User: What are the two sequences?

Advisor: The target is the cell division protein SepF from Acholeplasmataceae: MGFFSKSKQQTTRELPNYQKESITNSFERIIFEHITTDEDEYIMTLAQELLSGNPLVLNFEEQSPDSANKIMAFLSGVIFAVEGQIVQISQKVFLFAREQDFKDGTLKQFIDEYKE

The starting design is an 87-residue minibinder: NEVEGSYTVNVNVFERNGKIAFVIIFIIVDSNGNDYMLVYQVKPEELEDAFEKAKEMAEEIADEDIKEEVLEDLEELLEEVLEELAQ

A model of the two together, with the target as the first chain:
């Protein structure tokens, strides 16, 4: 894939990675989803976000019990694989995140403020 | 299609290399469309406490027929899981 080699000639400006020290906190990486489908392909995209280190805040308000169980059961397996947690933050809203993503305290702060 | 007092009560068991985790999922919808959703992620030693909390929540279900069925299923499910762990 040679598409990228020519654009590098224009990086005489400041390099993006020079200023990027992975300072994004876990709250800033949260993906908020109001769930409207339980199709397998959609559920897989949610799983991929978790595996990539993006916490999920999922709202199940529009889901039937069977659909909510299907999605929750699948993501539970993903959470187990990444040693993560499922935190209920309101009646139908749940946060999913890897264990390490809780360490900077921003997810806990978000959870506490959401429940207010 | 309107839901006429439905529910789902499940325990998902995950095991790898001797580590076991449970995810208990309770989703109950009464005949008016109000619903109760609880998800507990617990280790084996926390299992009975989680089921006790689930029973406490089930006692608050307004629909008496659904409440009785949920409580009965919770007891049966706990017994099945405990038997499997005792092996």
């Amino acid at each position: 894939m040679g598409f990228f080699s020519k654009s590098k000639q224009q990086t005489t400006r400041e390099l993006p990675n020079y200023q990027k020290e992975s300072i994004t906190n876990s709250f800033e990486r949260i993906i908020f989803e109001h769930i409207t489908t339980d199709e397998d392909e959609y559920i897989m995209t949610l799983a991929q976000e978790l595996l990539s280190g993006n916490p999920l805040v999922l709202n199940f308000e529009e889901q039937s019990p069977d659909s909510a169980n299907k999605i929750m059961a699948f993501l539970s397996g993903v959470i187990f694989a990444v040693e993560g947690q499922i935190v209920q933050i309101s009646q139908k809203v749940f946060l999913f995140a890897r264990e390490q993503d809780f360490k900077d305290g921003t997810l806990k702060q978000f959870i506490d403020e959401y429940k207010e | 299609n309107e839901v006429e007092g439905s529910y789902t009560v499940n325990v998902n068991v995950f095991e790898r290399n001797g580590k076991i985790a449970f995810v208990i999922i309770f989703i109950i919808v009464d005949s008016n469309g109000n619903d109760y959703m609880l998800v507990y992620q617990v280790k084996p030693e926390e299992l009975e406490d989680a089921f006790e909390k689930a029973k406490e929540m089930a006692e608050e279900i307004a629909d008496e027929d659904i409440k009785e069925e949920v409580l009965e299923d919770l007891e049966e499910l706990l017994e099945e899981v405990l038997e499997e762990l005792a092996q």

User: Where do they meet?

Advisor: Three binder strands lie across a helical stretch of the target, from P65 to F80, and the third also runs beside the target strand carrying I86 and Q88. The structures are computed, and every effect on binding is a judgment from a prediction model's rating of the interface, not a measurement. Each variant is compared with the parent, the best design up to that point.

User: What happens with N to Q at position 10 and F to S at position 14?

Advisor: The pair is expected to hurt. In the parent's first strand, N10 hydrogen-bonds to target N69, while F14 covers target S76, G77 and F80. The variant cannot be placed with confidence. Losing the ring is a plausible cause, but the two substitutions cannot be separated.

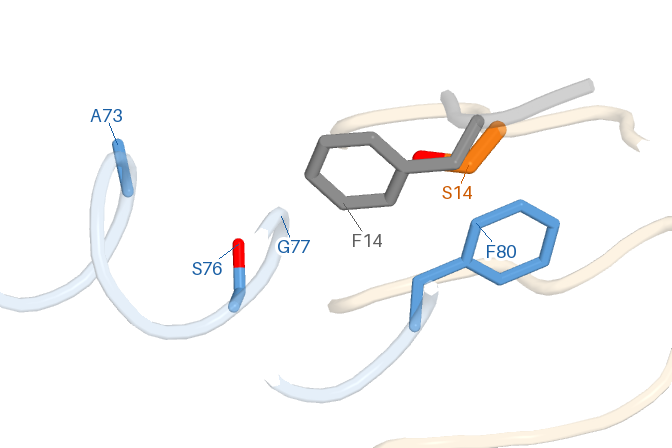
F to S at position 14 near target S76, G77 and F80, with the old side chain gray, the new one orange and target residues blue. Dashes in these pictures mark polar contacts in a single prediction; some don't hold up in repeat predictions, and the text doesn't count them.

User: And A to I at position 21?

Advisor: This is a better predicted binder, and it becomes the parent. Both residues rest against target F80 from the second strand, but isoleucine probably covers more of the ring than alanine's lone methyl group.

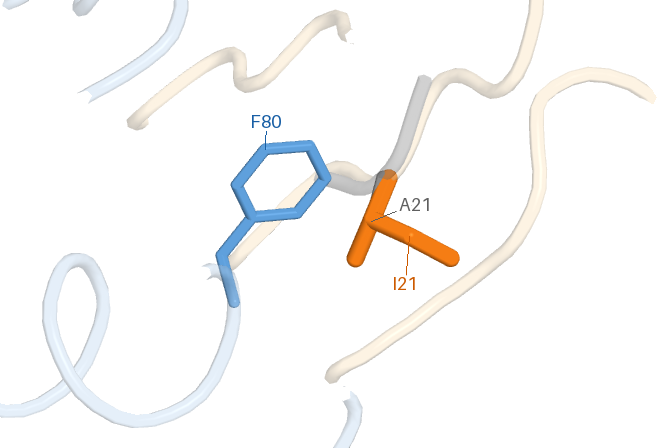
A to I at position 21 beside target F80, with the old binder laid onto the new pose.

User: What about N to Y at position 12?

Advisor: It scores below the parent. N12, in the first strand, only grazes target A73. Tyrosine lies against A73 and N69 and hydrogen-bonds to the latter, but the binder shifts and its M37 leaves target A68. The new contacts may come at the expense of the fit elsewhere.

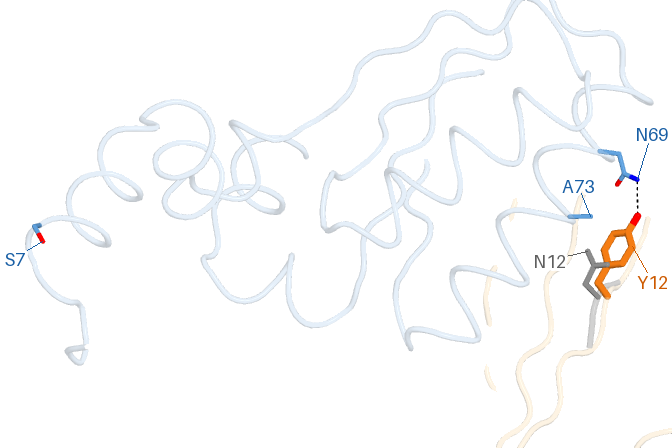
N to Y at position 12, with target N69 and A73.

User: How does Y to F at position 36 fare?

Advisor: It outperforms the parent in silico and is carried forward. In the third strand, tyrosine only brushes target Q91, whereas phenylalanine settles against it. The pose shifts, and binder T8 gains a hydrogen bond to target D66 and contact with N69. Dropping the hydroxyl may let the ring sit more snugly.

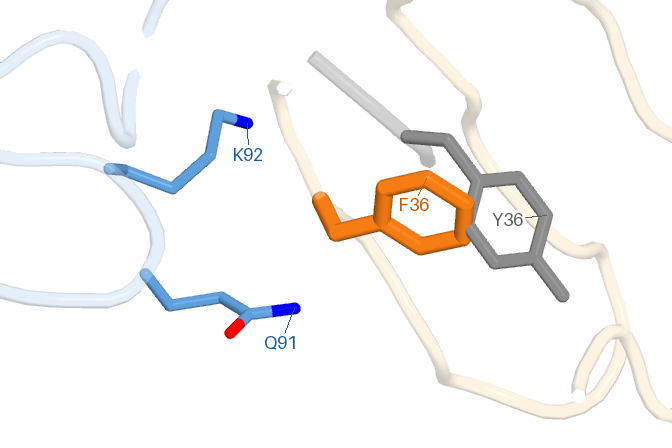
Y to F at position 36, with target Q91 and K92.

User: What does N to Y at position 12 do in this parent?

Advisor: It is again predicted to be harmful. Tyrosine makes the same contacts with target N69 and A73. Binder T8 exchanges target D66 and N69 for P65, and binder Q41 replaces V39 against target I86. In both backgrounds, the bulky ring seems to disturb other contacts.

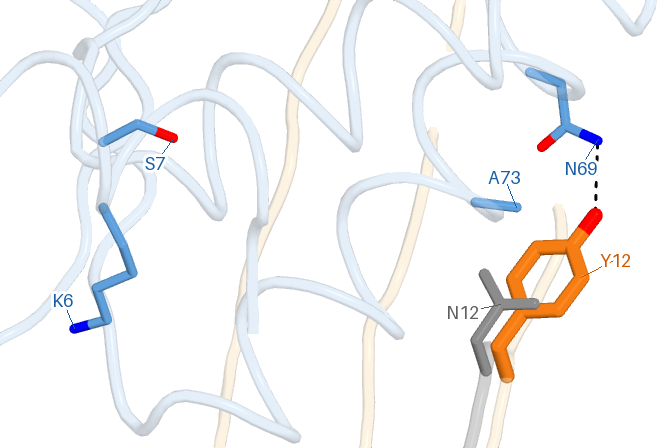
N to Y at position 12 in the F36 background, with target N69 and A73.

User: What about M to D at position 37?

Advisor: That is expected to hurt badly. From the third strand, M37 nestles among target F60, A68, K92 and F94, and its backbone hydrogen-bonds to Q88. With aspartate, no reliable pose emerges. A short, charged side chain would fill this largely hydrophobic pocket poorly and be costly to bury.

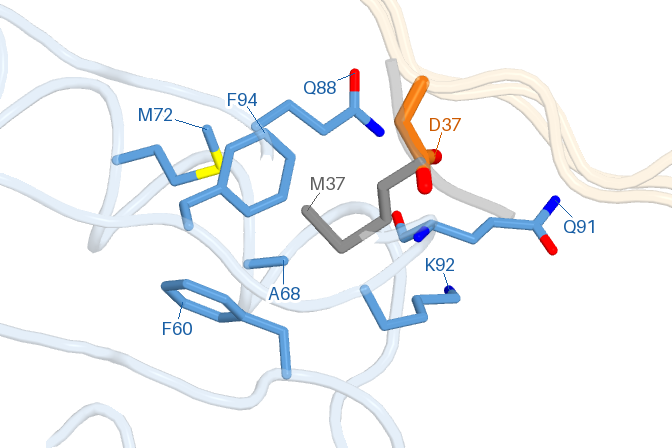
M to D at position 37, among target F60, A68, K92 and F94.

User: And V to I at position 23?

Advisor: The variant scores far below the parent. Either residue touches target S76 from the second strand, but with isoleucine, binder K19 loses its salt bridge to target E83. The hydrogen bonds from binder T8 to target D66 and binder D35 to target Q91 also go. The extra carbon may hold the sheet away from the target.

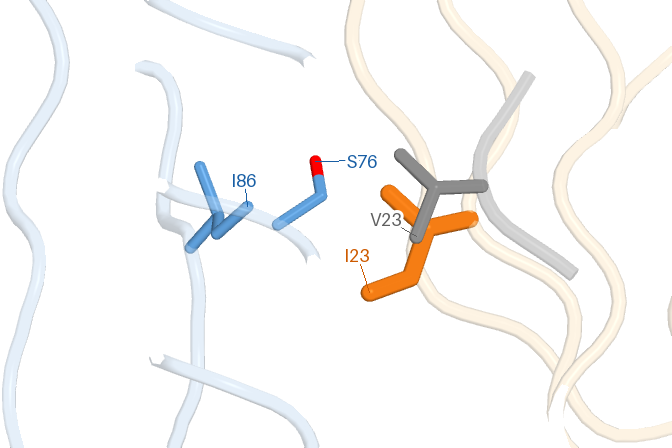
V to I at position 23, with target S76 and I86.

User: How about I to A at position 21?

Advisor: The reversal underperforms in silico. Alanine still reaches target F80, but binder T8 lets go of target D66 and N69. This agrees with the earlier comparison, suggesting that a longer side chain here steadies the interface.

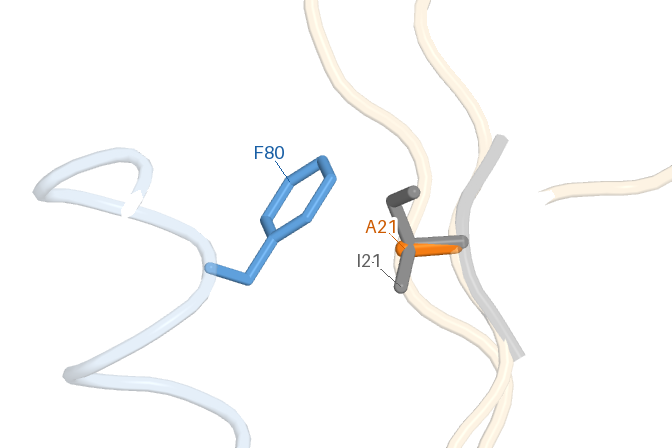
I to A at position 21, beside target F80.

User: What comes of L to G at position 38 with V to E at position 39?

Advisor: Together they make a much poorer predicted binder. In the parent's third strand, L38 hardly meets target Q88, while V39 sits against target M72, I86 and F94. The variant's placement is uncertain. Glycine could loosen the strand, and glutamate would bring charge into a hydrophobic patch, so either might be responsible.

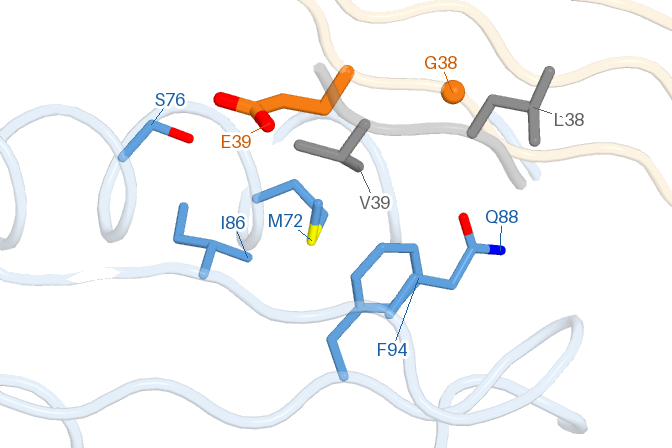
V to E at position 39 and L to G at position 38, with target M72, I86, Q88 and F94.

User: And V to A at position 23?

Advisor: It is predicted to be very harmful. Valine leans on target S76, and with alanine the model finds no convincing arrangement. Removing two methyl groups may leave a gap and weaken the strand. Since isoleucine also fares badly, the size requirement looks narrow.

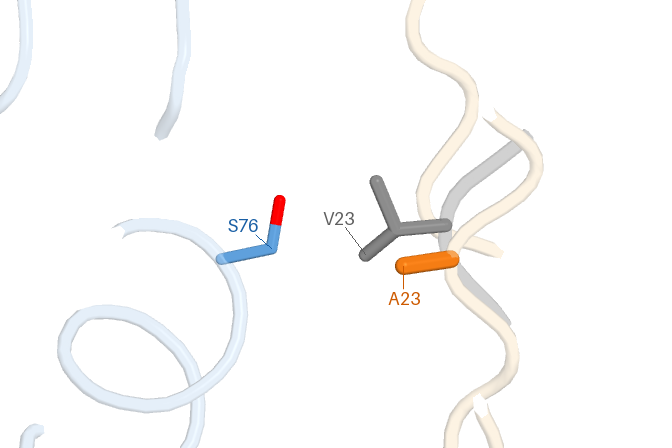
V to A at position 23, beside target S76.

User: What about F to D at position 14 with I to Y at position 25?

Advisor: This variant falls far below the parent in silico. F14 covers target S76, G77 and F80, and second-strand I25 lies on target M72 and A73. The variant has no dependable pose. Aspartate replaces a ring with a charge and tyrosine may crowd the helix, but their separate effects are unknown.

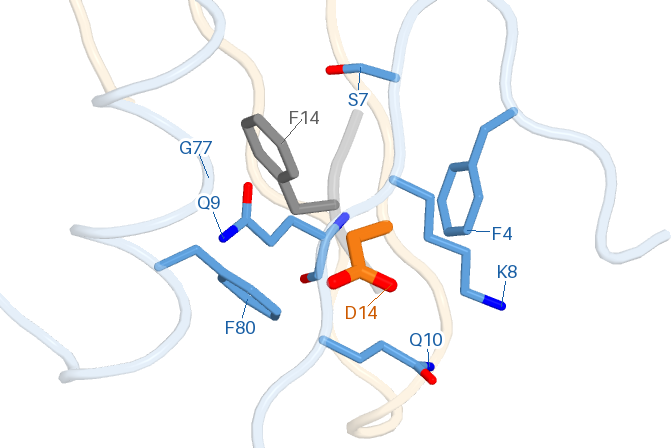
F to D at position 14, with the variant laid onto the parent's pose and target residues including G77 and F80.

User: How does V to L at position 29 do?

Advisor: Leucine is expected to hurt. Like valine, it touches target P65 from the second strand, and the only contact lost is binder T8's hydrogen bond to target D66. Valine generally suits strands better, though the contacts leave the cause unclear.

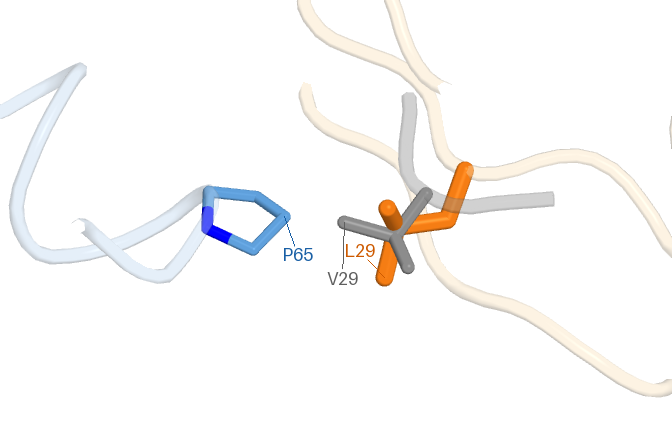
V to L at position 29, beside target P65.

User: And V to S at position 23?

Advisor: Serine gives a far poorer predicted binder. Where valine rests on target S76, a small polar residue might seem a reasonable partner, yet no trustworthy pose results. Alongside alanine and isoleucine, this points to a need for valine's particular size and shape.

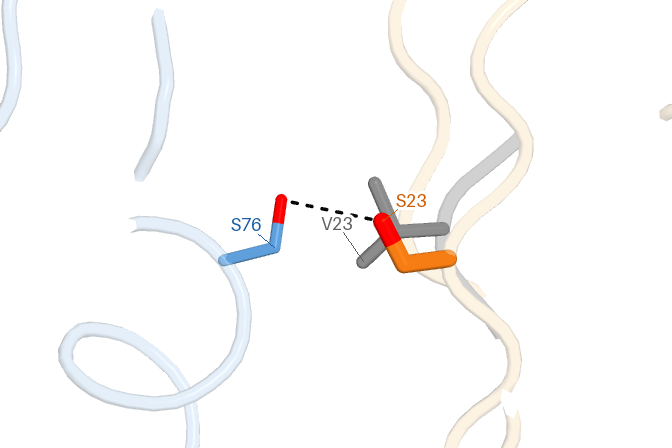
V to S at position 23, beside target S76.

User: What happens with F to H at position 14 and V to I at position 39?

Advisor: The combination scores well below the parent. F14's contacts with target S76, G77 and F80, and V39's with target M72, I86 and F94, give way to an uncertain pose. Histidine is smaller and more polar than phenylalanine, and isoleucine is bulkier than valine. Neither can be singled out.

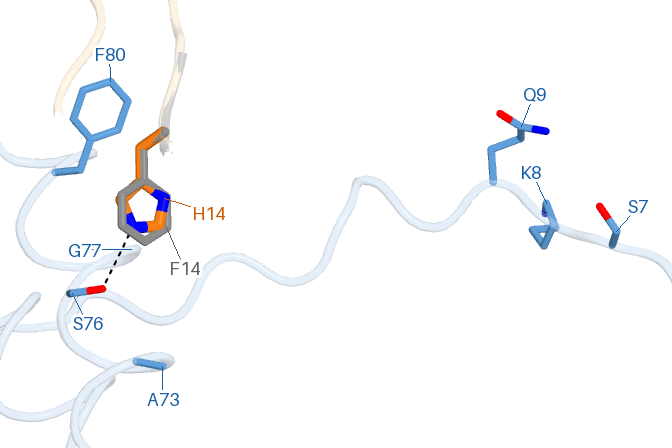
F to H at position 14, with target residues including S76, G77 and F80.

User: What about I to Q at position 21?

Advisor: It is predicted to be harmless, scoring about level with the parent, which keeps I21. Glutamine also lies against target F80, suggesting that reach matters more here than being strictly hydrophobic. Binder T8 and N10 lose their hydrogen bonds to target D66 and N69, perhaps offset as T8 meets target P65 and binder Q41 meets target Q85 and I86.

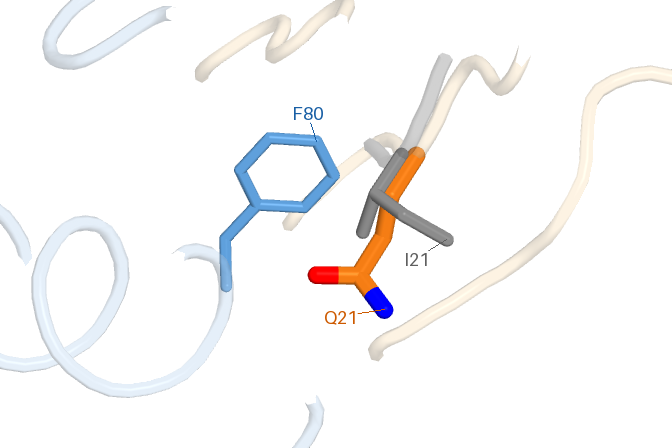
I to Q at position 21, beside target F80.

User: And D to S at position 35?

Advisor: It underperforms by a wide margin in silico. D35, in the third strand, lies against target K92 and makes a backbone hydrogen bond to Q91. Serine hydrogen-bonds to K92 instead, and binder T8 loses its bond to target D66. A neutral hydroxyl is probably a poor replacement for a negative charge beside lysine.

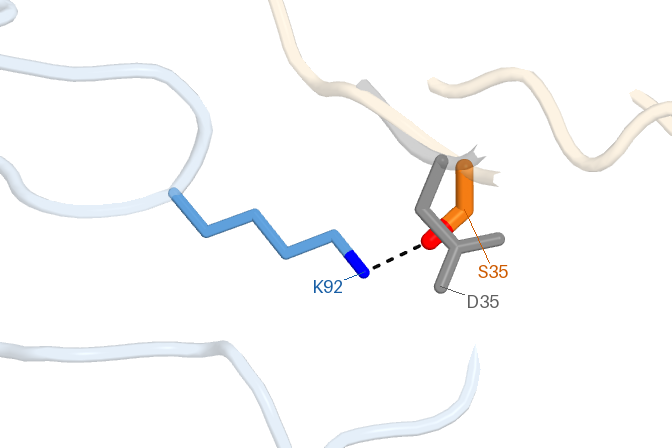
D to S at position 35, beside target K92.

User: How does F to L at position 14 fare?

Advisor: It is expected to hurt severely. Phenylalanine spans target S76, G77 and F80, while the leucine variant has no credible placement. This substitution isolates position 14, and hydrophobicity alone appears insufficient. A flat ring probably suits the surface left open by glycine and flanked by another aromatic ring.

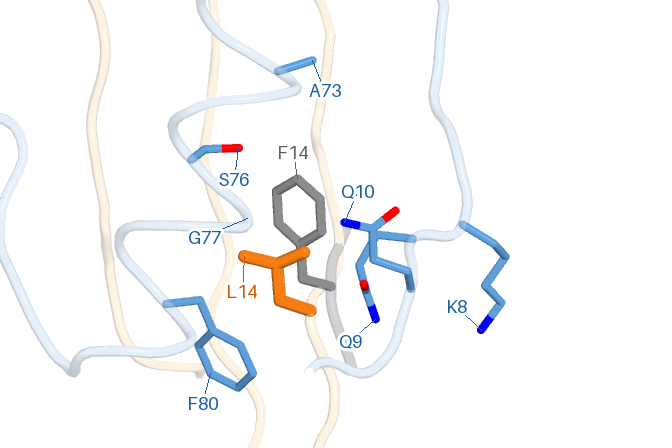
F to L at position 14, with target residues including S76, G77 and F80.

User: What about V to E at position 11?

Advisor: The result is a much poorer predicted binder. V11, in the first strand, has no consistent contact with the target, so contacts do not explain why the pose becomes uncertain. It may face the binder's own core, where a charge could disrupt the fold.

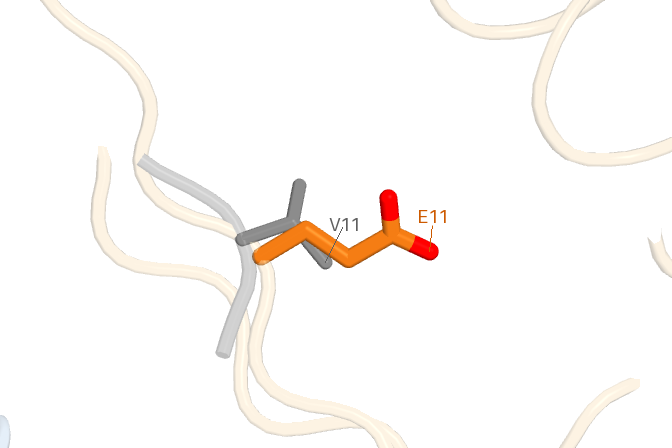
V to E at position 11, with no target residue close enough to be drawn.

User: And M to F at position 57 with E to D at position 64?

Advisor: This variant scores far above the parent and replaces it. M57, in the binder's first helix, has no steady target contact, and F57 only skims target Q91. Loop position 64 makes no lasting contact with either residue.

Elsewhere, binder M37 gains a backbone hydrogen bond to target Q91, and V23 reaches target I86. Binder T8 trades its bond to target D66 and its packing against N69 for a hydrogen bond to N69, while binder I27 leaves target A68. The gain may come indirectly, through better seating of the sheet, and neither substitution can be credited alone.

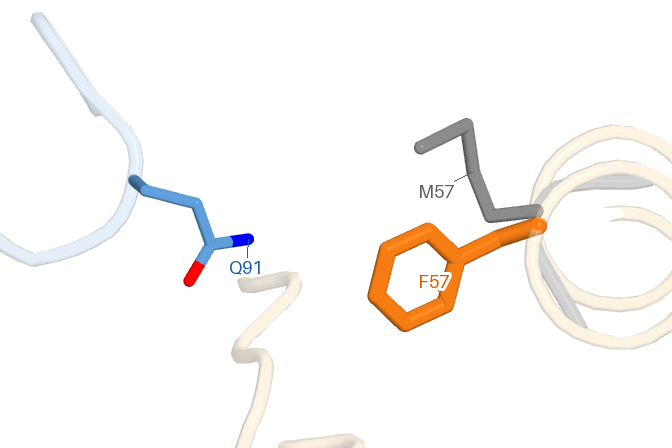
M to F at position 57, near target Q91.

User: Which design is best overall?

Advisor: That last variant, carrying I21, F36, F57 and D64. It scores far above the starting design, and its predicted interface is confident: NEVEGSYTVNVNVFERNGKIIFVIIFIIVDSNGNDFMLVYQVKPEELEDAFEKAKEFAEEIADDDIKEEVLEDLEELLEEVLEELAQ

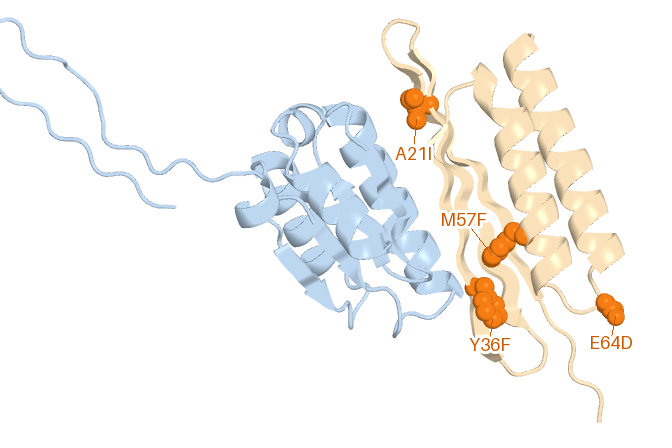
The final complex, with the target pale blue, the binder pale orange and side chains that differ from the start as orange spheres.

User: So what does this target want from a binder?

Advisor: The predictions favor a closely fitted sheet. Against the target's helix, they favor phenylalanine at binder position 14 over G77 and F80, valine at 23 against S76, and a side chain longer than alanine, such as isoleucine or glutamine, at 21 beside F80. Along the third strand, they favor aspartate at 35 near target K92, phenylalanine at 36 against Q91, and methionine at 37 in the pocket by A68 and F94, with backbone hydrogen bonds to the target.

Binder I25 and V39 supply further hydrophobic contact around target M72, though neither is changed alone. F57 and D64 are favored as a pair.

The predictions argue against charge at binder positions 11 and 37, resizing 23, losing the phenylalanine at 14, serine at 35, and extra bulk at 12 or 29, even when that bulk makes new contacts.